The target is an RNase H type-1 domain-containing protein from Lactobacillales, and the chain shown may be a single domain of it. Its site is a patch of beta strands and adjoining loops, offering hydrophobic side chains beside exposed backbone.

Target sequence: MLTIHVDASTKGNPGPSGGGFVLSGETLHIQQAFALNGDLTNHQAEFASLLYTLEYLIAHNLTDKTIMIYTDSKILAQTIEKDYAKNSEYQKYLLEIKEKLQMFLLIFINWIPEAKNKGADHLARQGLSKRLKQV

Starting binder, a helical miniprotein of 76 residues: NLIRQFLRQIIRILRRVFGPNSEIVEEIIEAYKNPDLTPEDLIRIIRILKRLQDVGDDEVQRIVDQIIKALDKILD

Predicted structure:
Amino acid sequence: MLTIHVDASTKGNPGPSGGGFVLSGETLHIQQAFALNGDLTNHQAEFASLLYTLEYLIAHNLTDKTIMIYTDSKILAQTIEKDYAKNSEYQKYLLEIKEKLQMFLLIFINWIPEAKNKGADHLARQGLSKRLKQV
Amino acid sequence: NLIRQFLRQIIRILRRVFGPNSEIVEEIIEAYKNPDLTPEDLIRIIRILKRLQDVGDDEVQRIVDQIIKALDKILD
Repeated sequence: MLTIHVDASTKGNPGPSGGGFVLSGETLHIQQAFALNGDLTNHQAEFASLLYTLEYLIAHNLTDKTIMIYTDSKILAQTIEKDYAKNSEYQKYLLEIKEKLQMFLLIFINWIPEAKNKGADHLARQGLSKRLKQV
Repeated sequence: NLIRQFLRQIIRILRRVFGPNSEIVEEIIEAYKNPDLTPEDLIRIIRILKRLQDVGDDEVQRIVDQIIKALDKILD
């Protein structure tokens, strides 16, 4: 079983954004901080950071394991649970996220308070810093 | 609502393994349709899954074992 905490950080709303995740379990410990493309709202950045994380897991052949993902974004968690996004920009992310989720054996997305997501928050701010240094 | 995410995913898996018209899958679908799952519903699902541990080939038994372990973690 792998546990993954995911977060995003944005300068402005909308603005340049970064993401981060902490993966733990089965002797693995992986930390990633990454730039996100474009100018995103706070909420869009959360969706984009999750999508990057799913793509990372697929590219590294980690889809045959039980995956527990934690996010501090209520909008992200609720949108995936309801399988509905009122905002058309979230609908695009939702469609891509749904496609990726089907590639996993067992994957769960659970909401947690921000106070319990500090490791992922730190990496997301590093990801934002990387984004801001791009020419 | 981890239990509902779990039920949705095992329906997909069990349809692939046992076929779309399996009575086993239909019992779990009926539980999934209930917006307020009872402890009795969960006990019934656990009993179904435990009976499946002894059914099928090694691949099927491995999949069912992973499903049961995931449920134990969610209920923890």

The binder's first helix lies against target Met68 and the stretch from Phe104 to Asn110, while its fourth helix meets target Met1, Leu105 and Phe108. All structures and shifts in binding described here come from computational assessment of predicted interfaces, and none is measured.

The first candidate changes binder isoleucine 13 to leucine, in the first helix, and the modelled interaction gets much weaker. Ile13 rests against target Leu105 and Leu106, whereas the variant cannot be placed reliably. The side chains are equal in size, so the position of the branch probably matters in this setting.

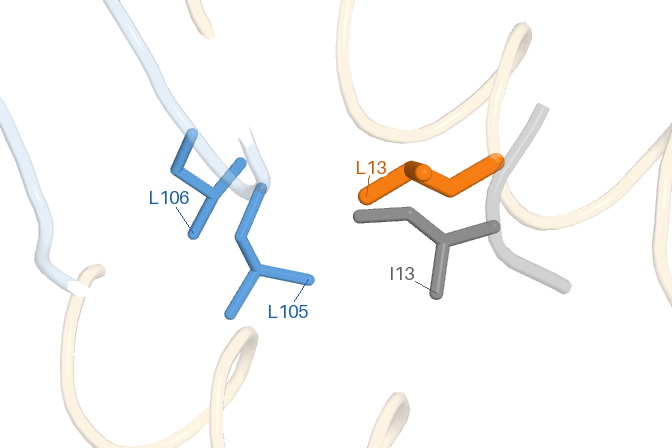
Binder isoleucine 13 (gray) to leucine (orange), with target Leu105 and Leu106 (blue). Only one of the repeated predictions is pictured each time, with dashes for its possible hydrogen bonds; the discussion ignores those that don't recur across predictions.

Changing alanine 70 to threonine, in the binder's fourth helix, is predicted to improve binding greatly. Alanine touches only target Phe108. Threonine keeps that contact, reaches target Leu106 and Thr66, and hydrogen-bonds to Thr66, as binder Gln66 now does too. Its methyl and hydroxyl groups seem to suit this boundary between hydrophobic and polar surface. This becomes the best design so far.

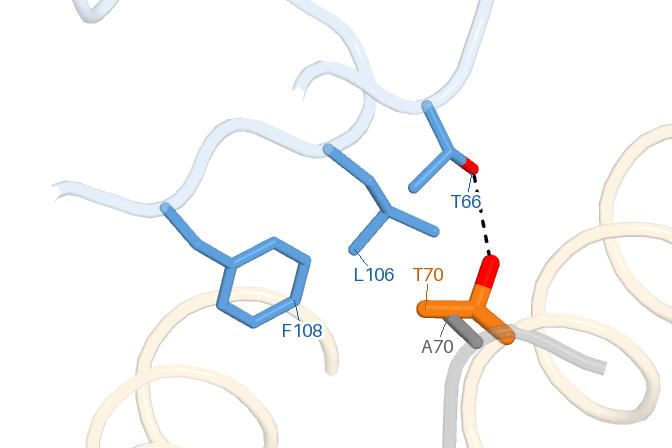
Binder alanine 70 to threonine, with target Thr66, Leu106 and Phe108.

With Thr70 in place, binder isoleucine 13 to leucine is tried again and is strongly disfavored by the calculation. Leucine still meets target Leu105 and Leu106, and binder Ile63 gains contact with Leu105, while binder Leu2 leaves target Asn110. These modest differences do not explain so large a penalty.

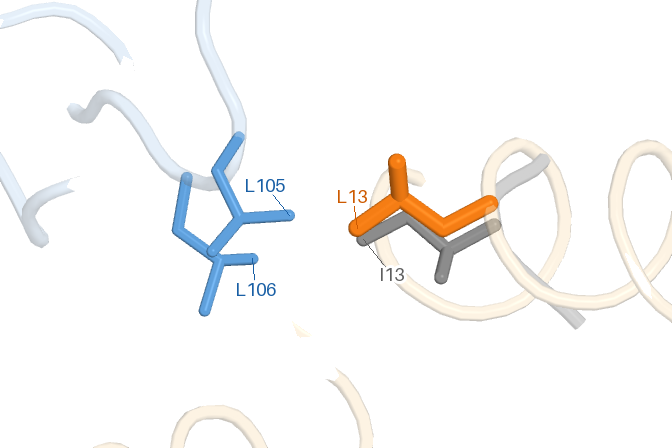
Binder isoleucine 13 to leucine, beside target Leu105 and Leu106.

Glutamine 9 to asparagine, in the binder's first helix, is expected to hurt considerably. Glutamine lies against target Leu106 and hydrogen-bonds to the Ile107 backbone. Asparagine instead touches Phe108 and bonds to Asn110 and the Ile109 backbone. The binder shifts, and its Leu2 and Gln5 lose target Phe108. The shorter amide may find partners only at its neighbors' expense.

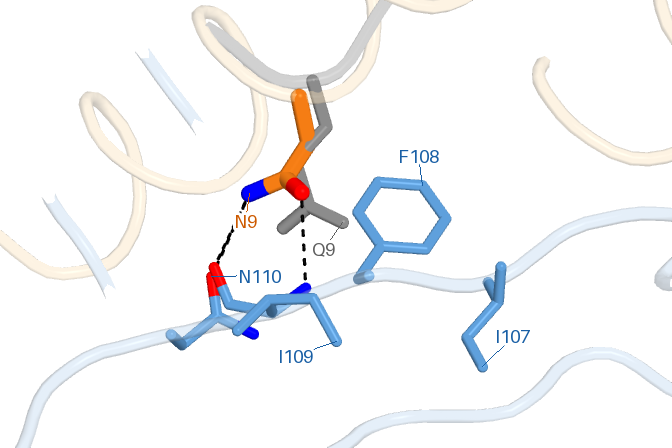
Binder glutamine 9 to asparagine, with target Ile107 through Asn110 and the old binder laid onto the new pose.

The next candidate combines binder leucine 2 to valine, glutamine 66 to glutamate and isoleucine 74 to threonine, and is predicted to impair binding severely. No dependable placement emerges. Previously, Leu2 touches target Met68, Phe108 and Asn110, Ile74 touches Phe108, and Gln66 bonds to target Thr66 and the Asp64 backbone. Reduced hydrophobic surface or a negative charge near Asp64 could be responsible, but the effects cannot be separated.

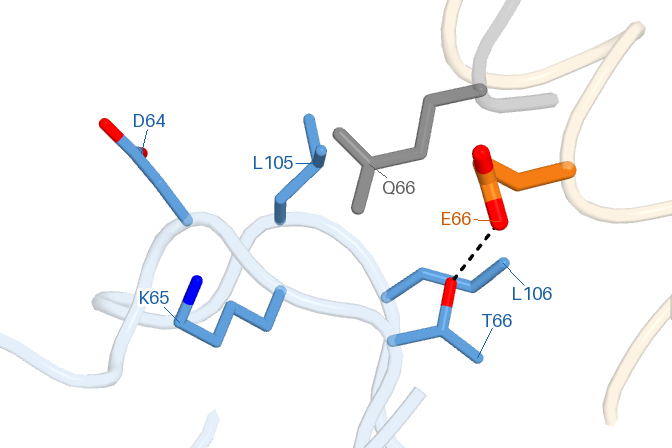
Binder glutamine 66 to glutamate, with target Asp64, Lys65, Thr66, Leu105 and Leu106.

On changing arginine 12 to leucine in the binder's first helix, the modelled interaction gets weaker. Arginine hydrogen-bonds to the backbone of target Phe104, which leucine's side chain cannot do, and leucine finds no lasting partner. The binder moves, its Leu2 and Gln5 leaving target Phe108 for the region of Met1, Thr3 and Tyr70.

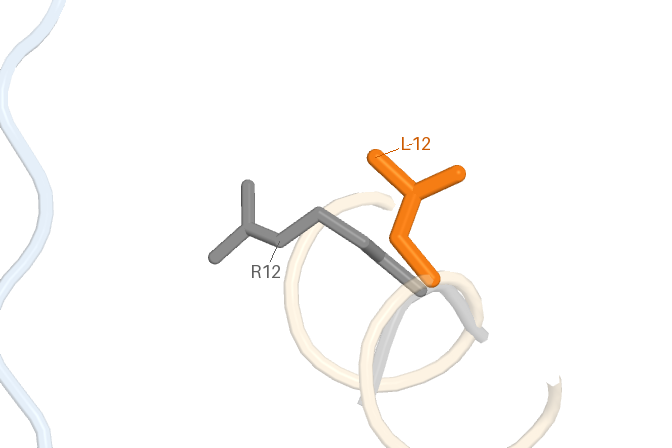
Binder arginine 12 to leucine, with the old binder laid onto the new pose.

The calculation strongly disfavors glutamine 66 to tyrosine in the binder's fourth helix. Glutamine leans on target Leu105 while bonding to Thr66 and the Asp64 backbone; with tyrosine, the binder's position becomes uncertain. A bulky ring probably cannot reproduce the flexible amide's bonds to this loop.

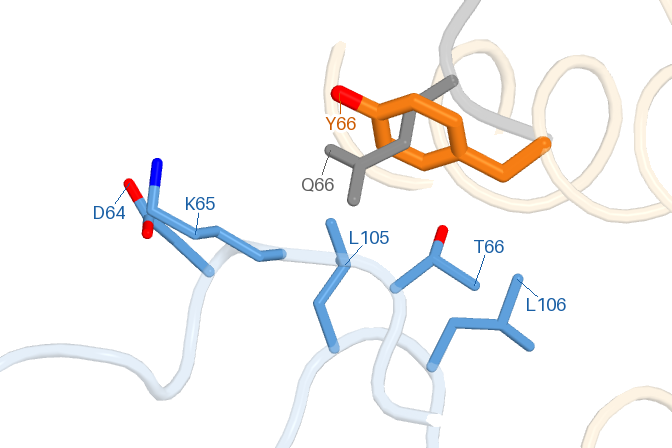
Binder glutamine 66 to tyrosine, with target Asp64, Lys65, Thr66, Leu105 and Leu106.

Leucine 2 to lysine, at the start of the binder's first helix, is expected to hurt badly. Leucine sits against target Met68, Phe108 and Asn110, and the lysine variant has no convincing docked arrangement. The likely cost is bringing a charge onto a largely nonpolar patch.

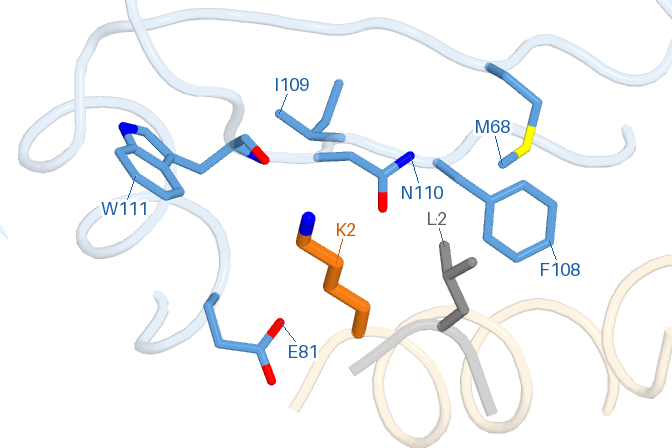
Binder leucine 2 to lysine, laid onto the earlier pose, with target residues including Met68, Phe108 and Asn110.

Together, binder glutamine 9 to asparagine, isoleucine 13 to leucine and lysine 73 to glutamate are predicted to improve binding. The binder repositions: Asn9 and Leu13 lie on target Phe108, where their predecessors touch Leu106, and Asn9 hydrogen-bonds to Asn110. Binder Leu2 moves onto target Met1 and Thr3, and binder Gln5 bonds to target Tyr70. In the fourth helix, Glu73 gives up lysine's contact with target Met1 and sits near target Glu26, a pairing of like charges that would ordinarily repel.

No single change can take the credit, but changes disfavored alone can evidently belong to a favored combination. All three join Thr70 in the best design so far.

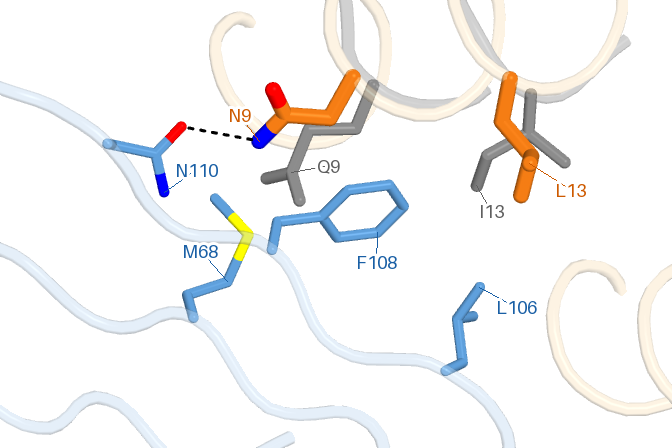
Binder glutamine 9 to asparagine and isoleucine 13 to leucine, with target Met68, Leu106, Phe108 and Asn110 and the old binder laid onto the new pose.

With binder arginine 16 to valine, arginine 62 to tryptophan and isoleucine 63 to tyrosine, the modelled interaction gets far weaker. Arg16 has no persistent target partner, while in the fourth helix Arg62 touches target Leu105 and Ile63 grazes Leu105 and Leu106. The variant cannot be positioned with confidence. The large rings may crowd this edge, though none of the changes is tested alone.

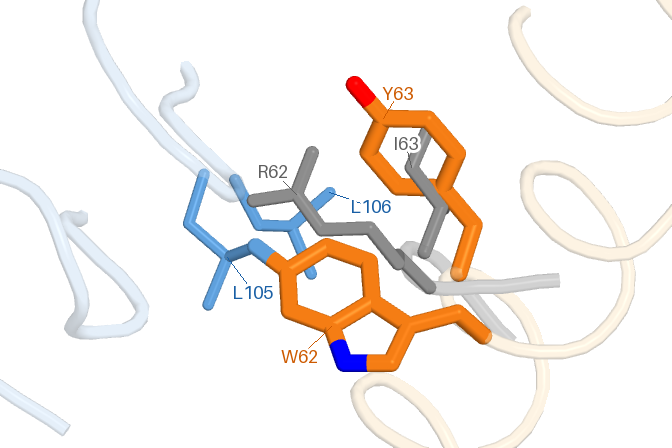
Binder arginine 62 to tryptophan and isoleucine 63 to tyrosine, with target Leu105 and Leu106.

A candidate carrying binder phenylalanine 6 to isoleucine, arginine 12 to lysine and glutamine 66 to histidine is heavily disfavored by the calculation. In the best design so far, Phe6 nestles among target Met1, Thr66, Met68, Leu106 and Phe108, Arg12 forms a salt bridge with target Glu81, and Gln66 bonds to target Thr66. Each replacement keeps broadly similar chemistry but alters shape or reach, which may be why no reliable complex results.

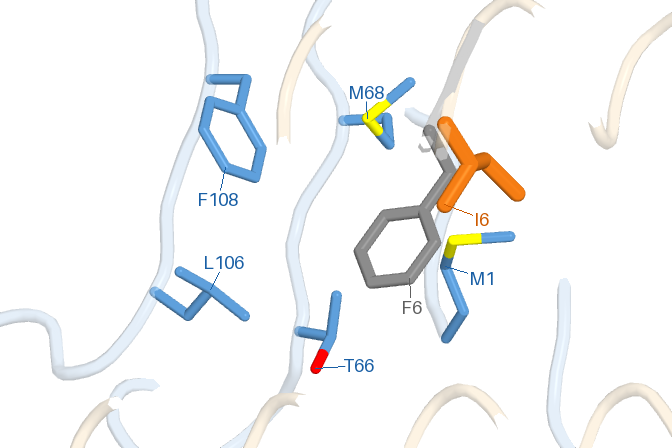
Binder phenylalanine 6 to isoleucine, laid onto the earlier pose, with target Met1, Thr66, Met68, Leu106 and Phe108.

Changing binder leucine 13 to alanine, isoleucine 67 to aspartate and glutamate 73 to arginine is predicted to impair binding greatly. The docking becomes uncertain. Arginine should relieve the repulsion from target Glu26, but alanine trims a side chain that covers target Phe108, and aspartate puts a charge where isoleucine brushes target Leu106. The hydrophobic losses plausibly outweigh any electrostatic gain.

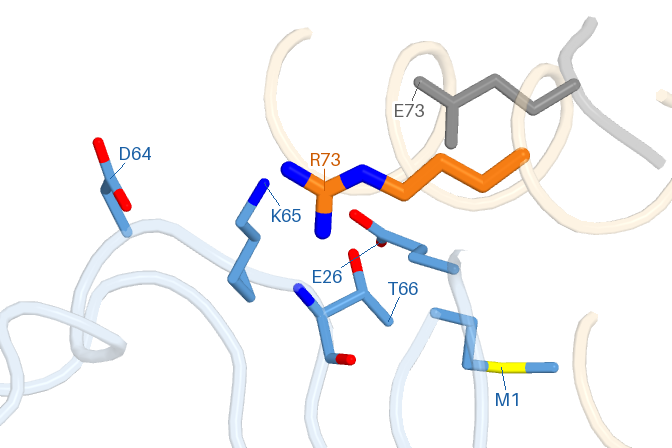
Binder glutamate 73 to arginine, laid onto the earlier pose, with target Met1, Glu26, Asp64, Lys65 and Thr66.

Phenylalanine 6 to asparagine, in the binder's first helix, makes the modelled interaction much weaker. The ring spans target Met1, Thr66, Met68, Leu106 and Phe108, and without it the binder has no well-defined seat. A small polar amide presumably cannot fill this hydrophobic center.

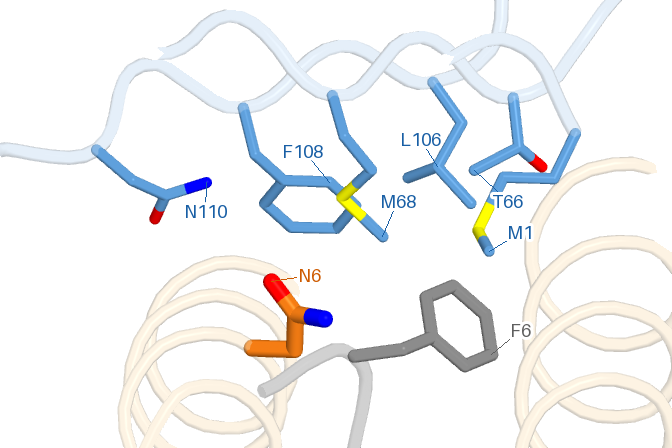
Binder phenylalanine 6 to asparagine, with target Met1, Thr66, Met68, Leu106, Phe108 and Asn110.

In the binder's third helix, leucine 52 to isoleucine is expected to hurt substantially. Neither residue makes sustained contact with the target, yet the binder shifts. Its Leu2 leaves target Met1 and Thr3, and its Gln5 trades the bond to target Tyr70 for the Ile109 backbone. Altered packing between the binder's helices could be the cause, but the contacts do not establish it.

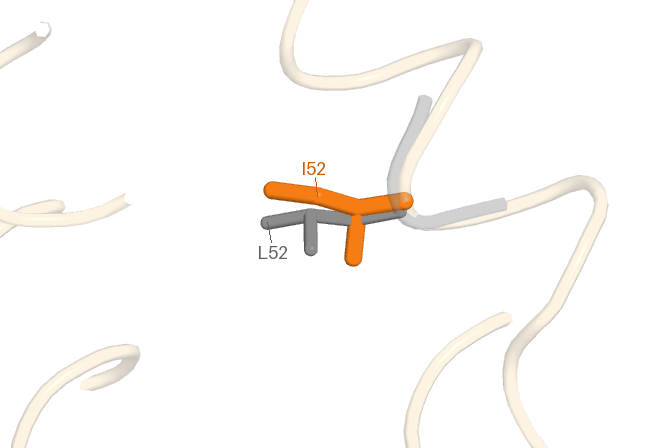
Binder leucine 52 to isoleucine, with the old binder laid onto the new pose.

Isoleucine 63 to methionine, in the binder's fourth helix, is strongly disfavored by the calculation. Methionine settles against target Leu105, where isoleucine only skims Leu105 and Leu106. However, the binder again slides away from target Thr3 and loses its bond to Tyr70. A firmer local contact seems to cost more elsewhere than it provides.

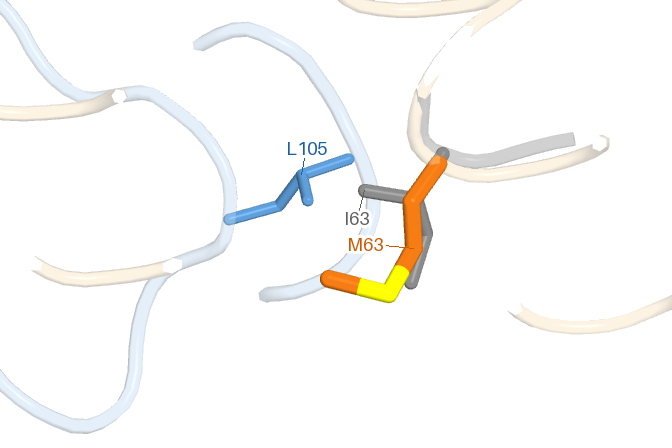
Binder isoleucine 63 to methionine, with target Leu105 and the old binder laid onto the new pose.

On changing glutamine 5 to aspartate in the binder's first helix, the modelled interaction gets stronger. Both residues touch and hydrogen-bond to target Tyr70, but binder Leu2 now also reaches target Met68 and Tyr70, and binder Ile74 reaches target Met1. A carboxylate is a good acceptor for a tyrosine hydroxyl, and the shorter side chain may draw the surfaces closer. Asp5 is carried forward.

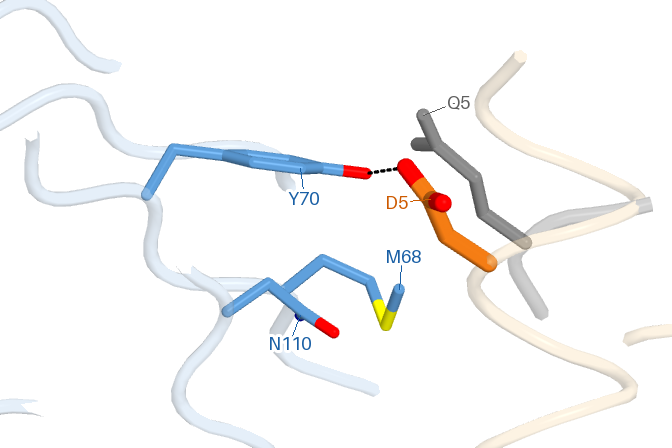
Binder glutamine 5 to aspartate, with target Met68, Tyr70 and Asn110.

Isoleucine 74 to phenylalanine, in the binder's fourth helix, leaves predicted binding essentially unchanged. Either side chain rests on target Met1, and a new hydrogen bond from binder Glu73 to the Met1 backbone brings no evident net benefit. The position appears to accept either hydrophobic shape, and Ile74 stays.

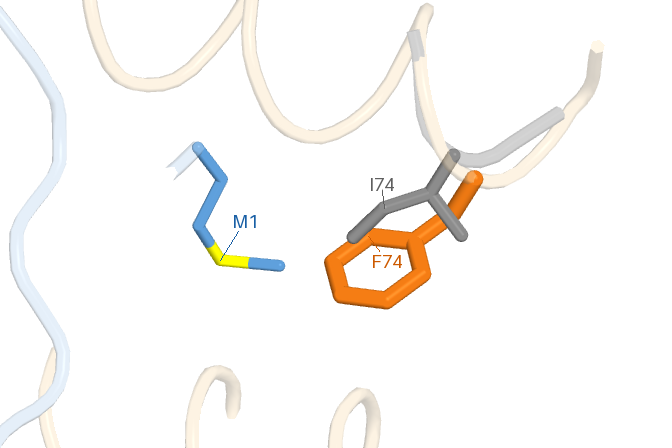
Binder isoleucine 74 to phenylalanine, with target Met1.

The best design overall carries glutamine 5 to aspartate, glutamine 9 to asparagine, isoleucine 13 to leucine, alanine 70 to threonine and lysine 73 to glutamate. Its interface is predicted with confidence, and its modelled interaction is far stronger than that of the starting binder.

Final binder sequence: NLIRDFLRNIIRLLRRVFGPNSEIVEEIIEAYKNPDLTPEDLIRIIRILKRLQDVGDDEVQRIVDQIIKTLDEILD

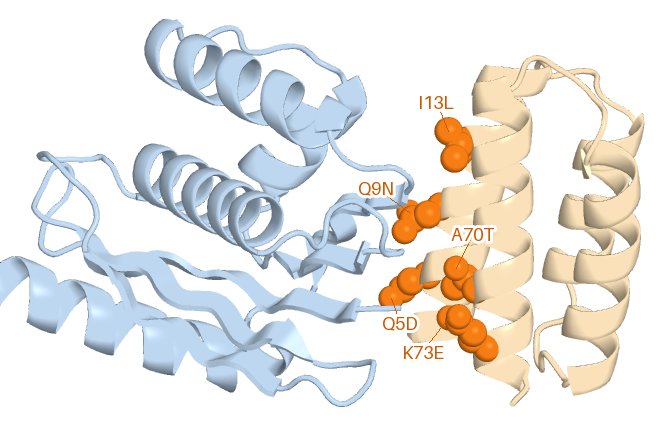
The final complex, with the target in pale blue, the binder in pale orange and side chains that differ from the start as orange spheres.

Against this target, the predictions favor a hydrophobic center bordered by polar groups of suitable reach. On the binder's first helix, that means an aromatic Phe6 among target Met1, Met68, Leu106 and Phe108, a nonpolar Leu2 beside it, and Ile10 and Leu13 over target Phe108. At the border, binder Asp5 bonds to target Tyr70, Asn9 to Asn110, and Arg12 pairs with Glu81. Asn9 and Leu13 are favored only as a set with Glu73, in the shifted pose.

On the fourth helix, the predictions favor an amide at binder position 66 and a small hydroxyl-bearing side chain at 70, both bonding to target Thr66, with hydrophobic residues at 67 and 74 covering target Leu106 and Met1. They argue against a charged lysine at binder position 2, a small polar residue at 6, loss of the charge at 12 and a bulky ring at 66. They also favor keeping binder Leu52 and Ile63, where even conservative changes move the modelled interface.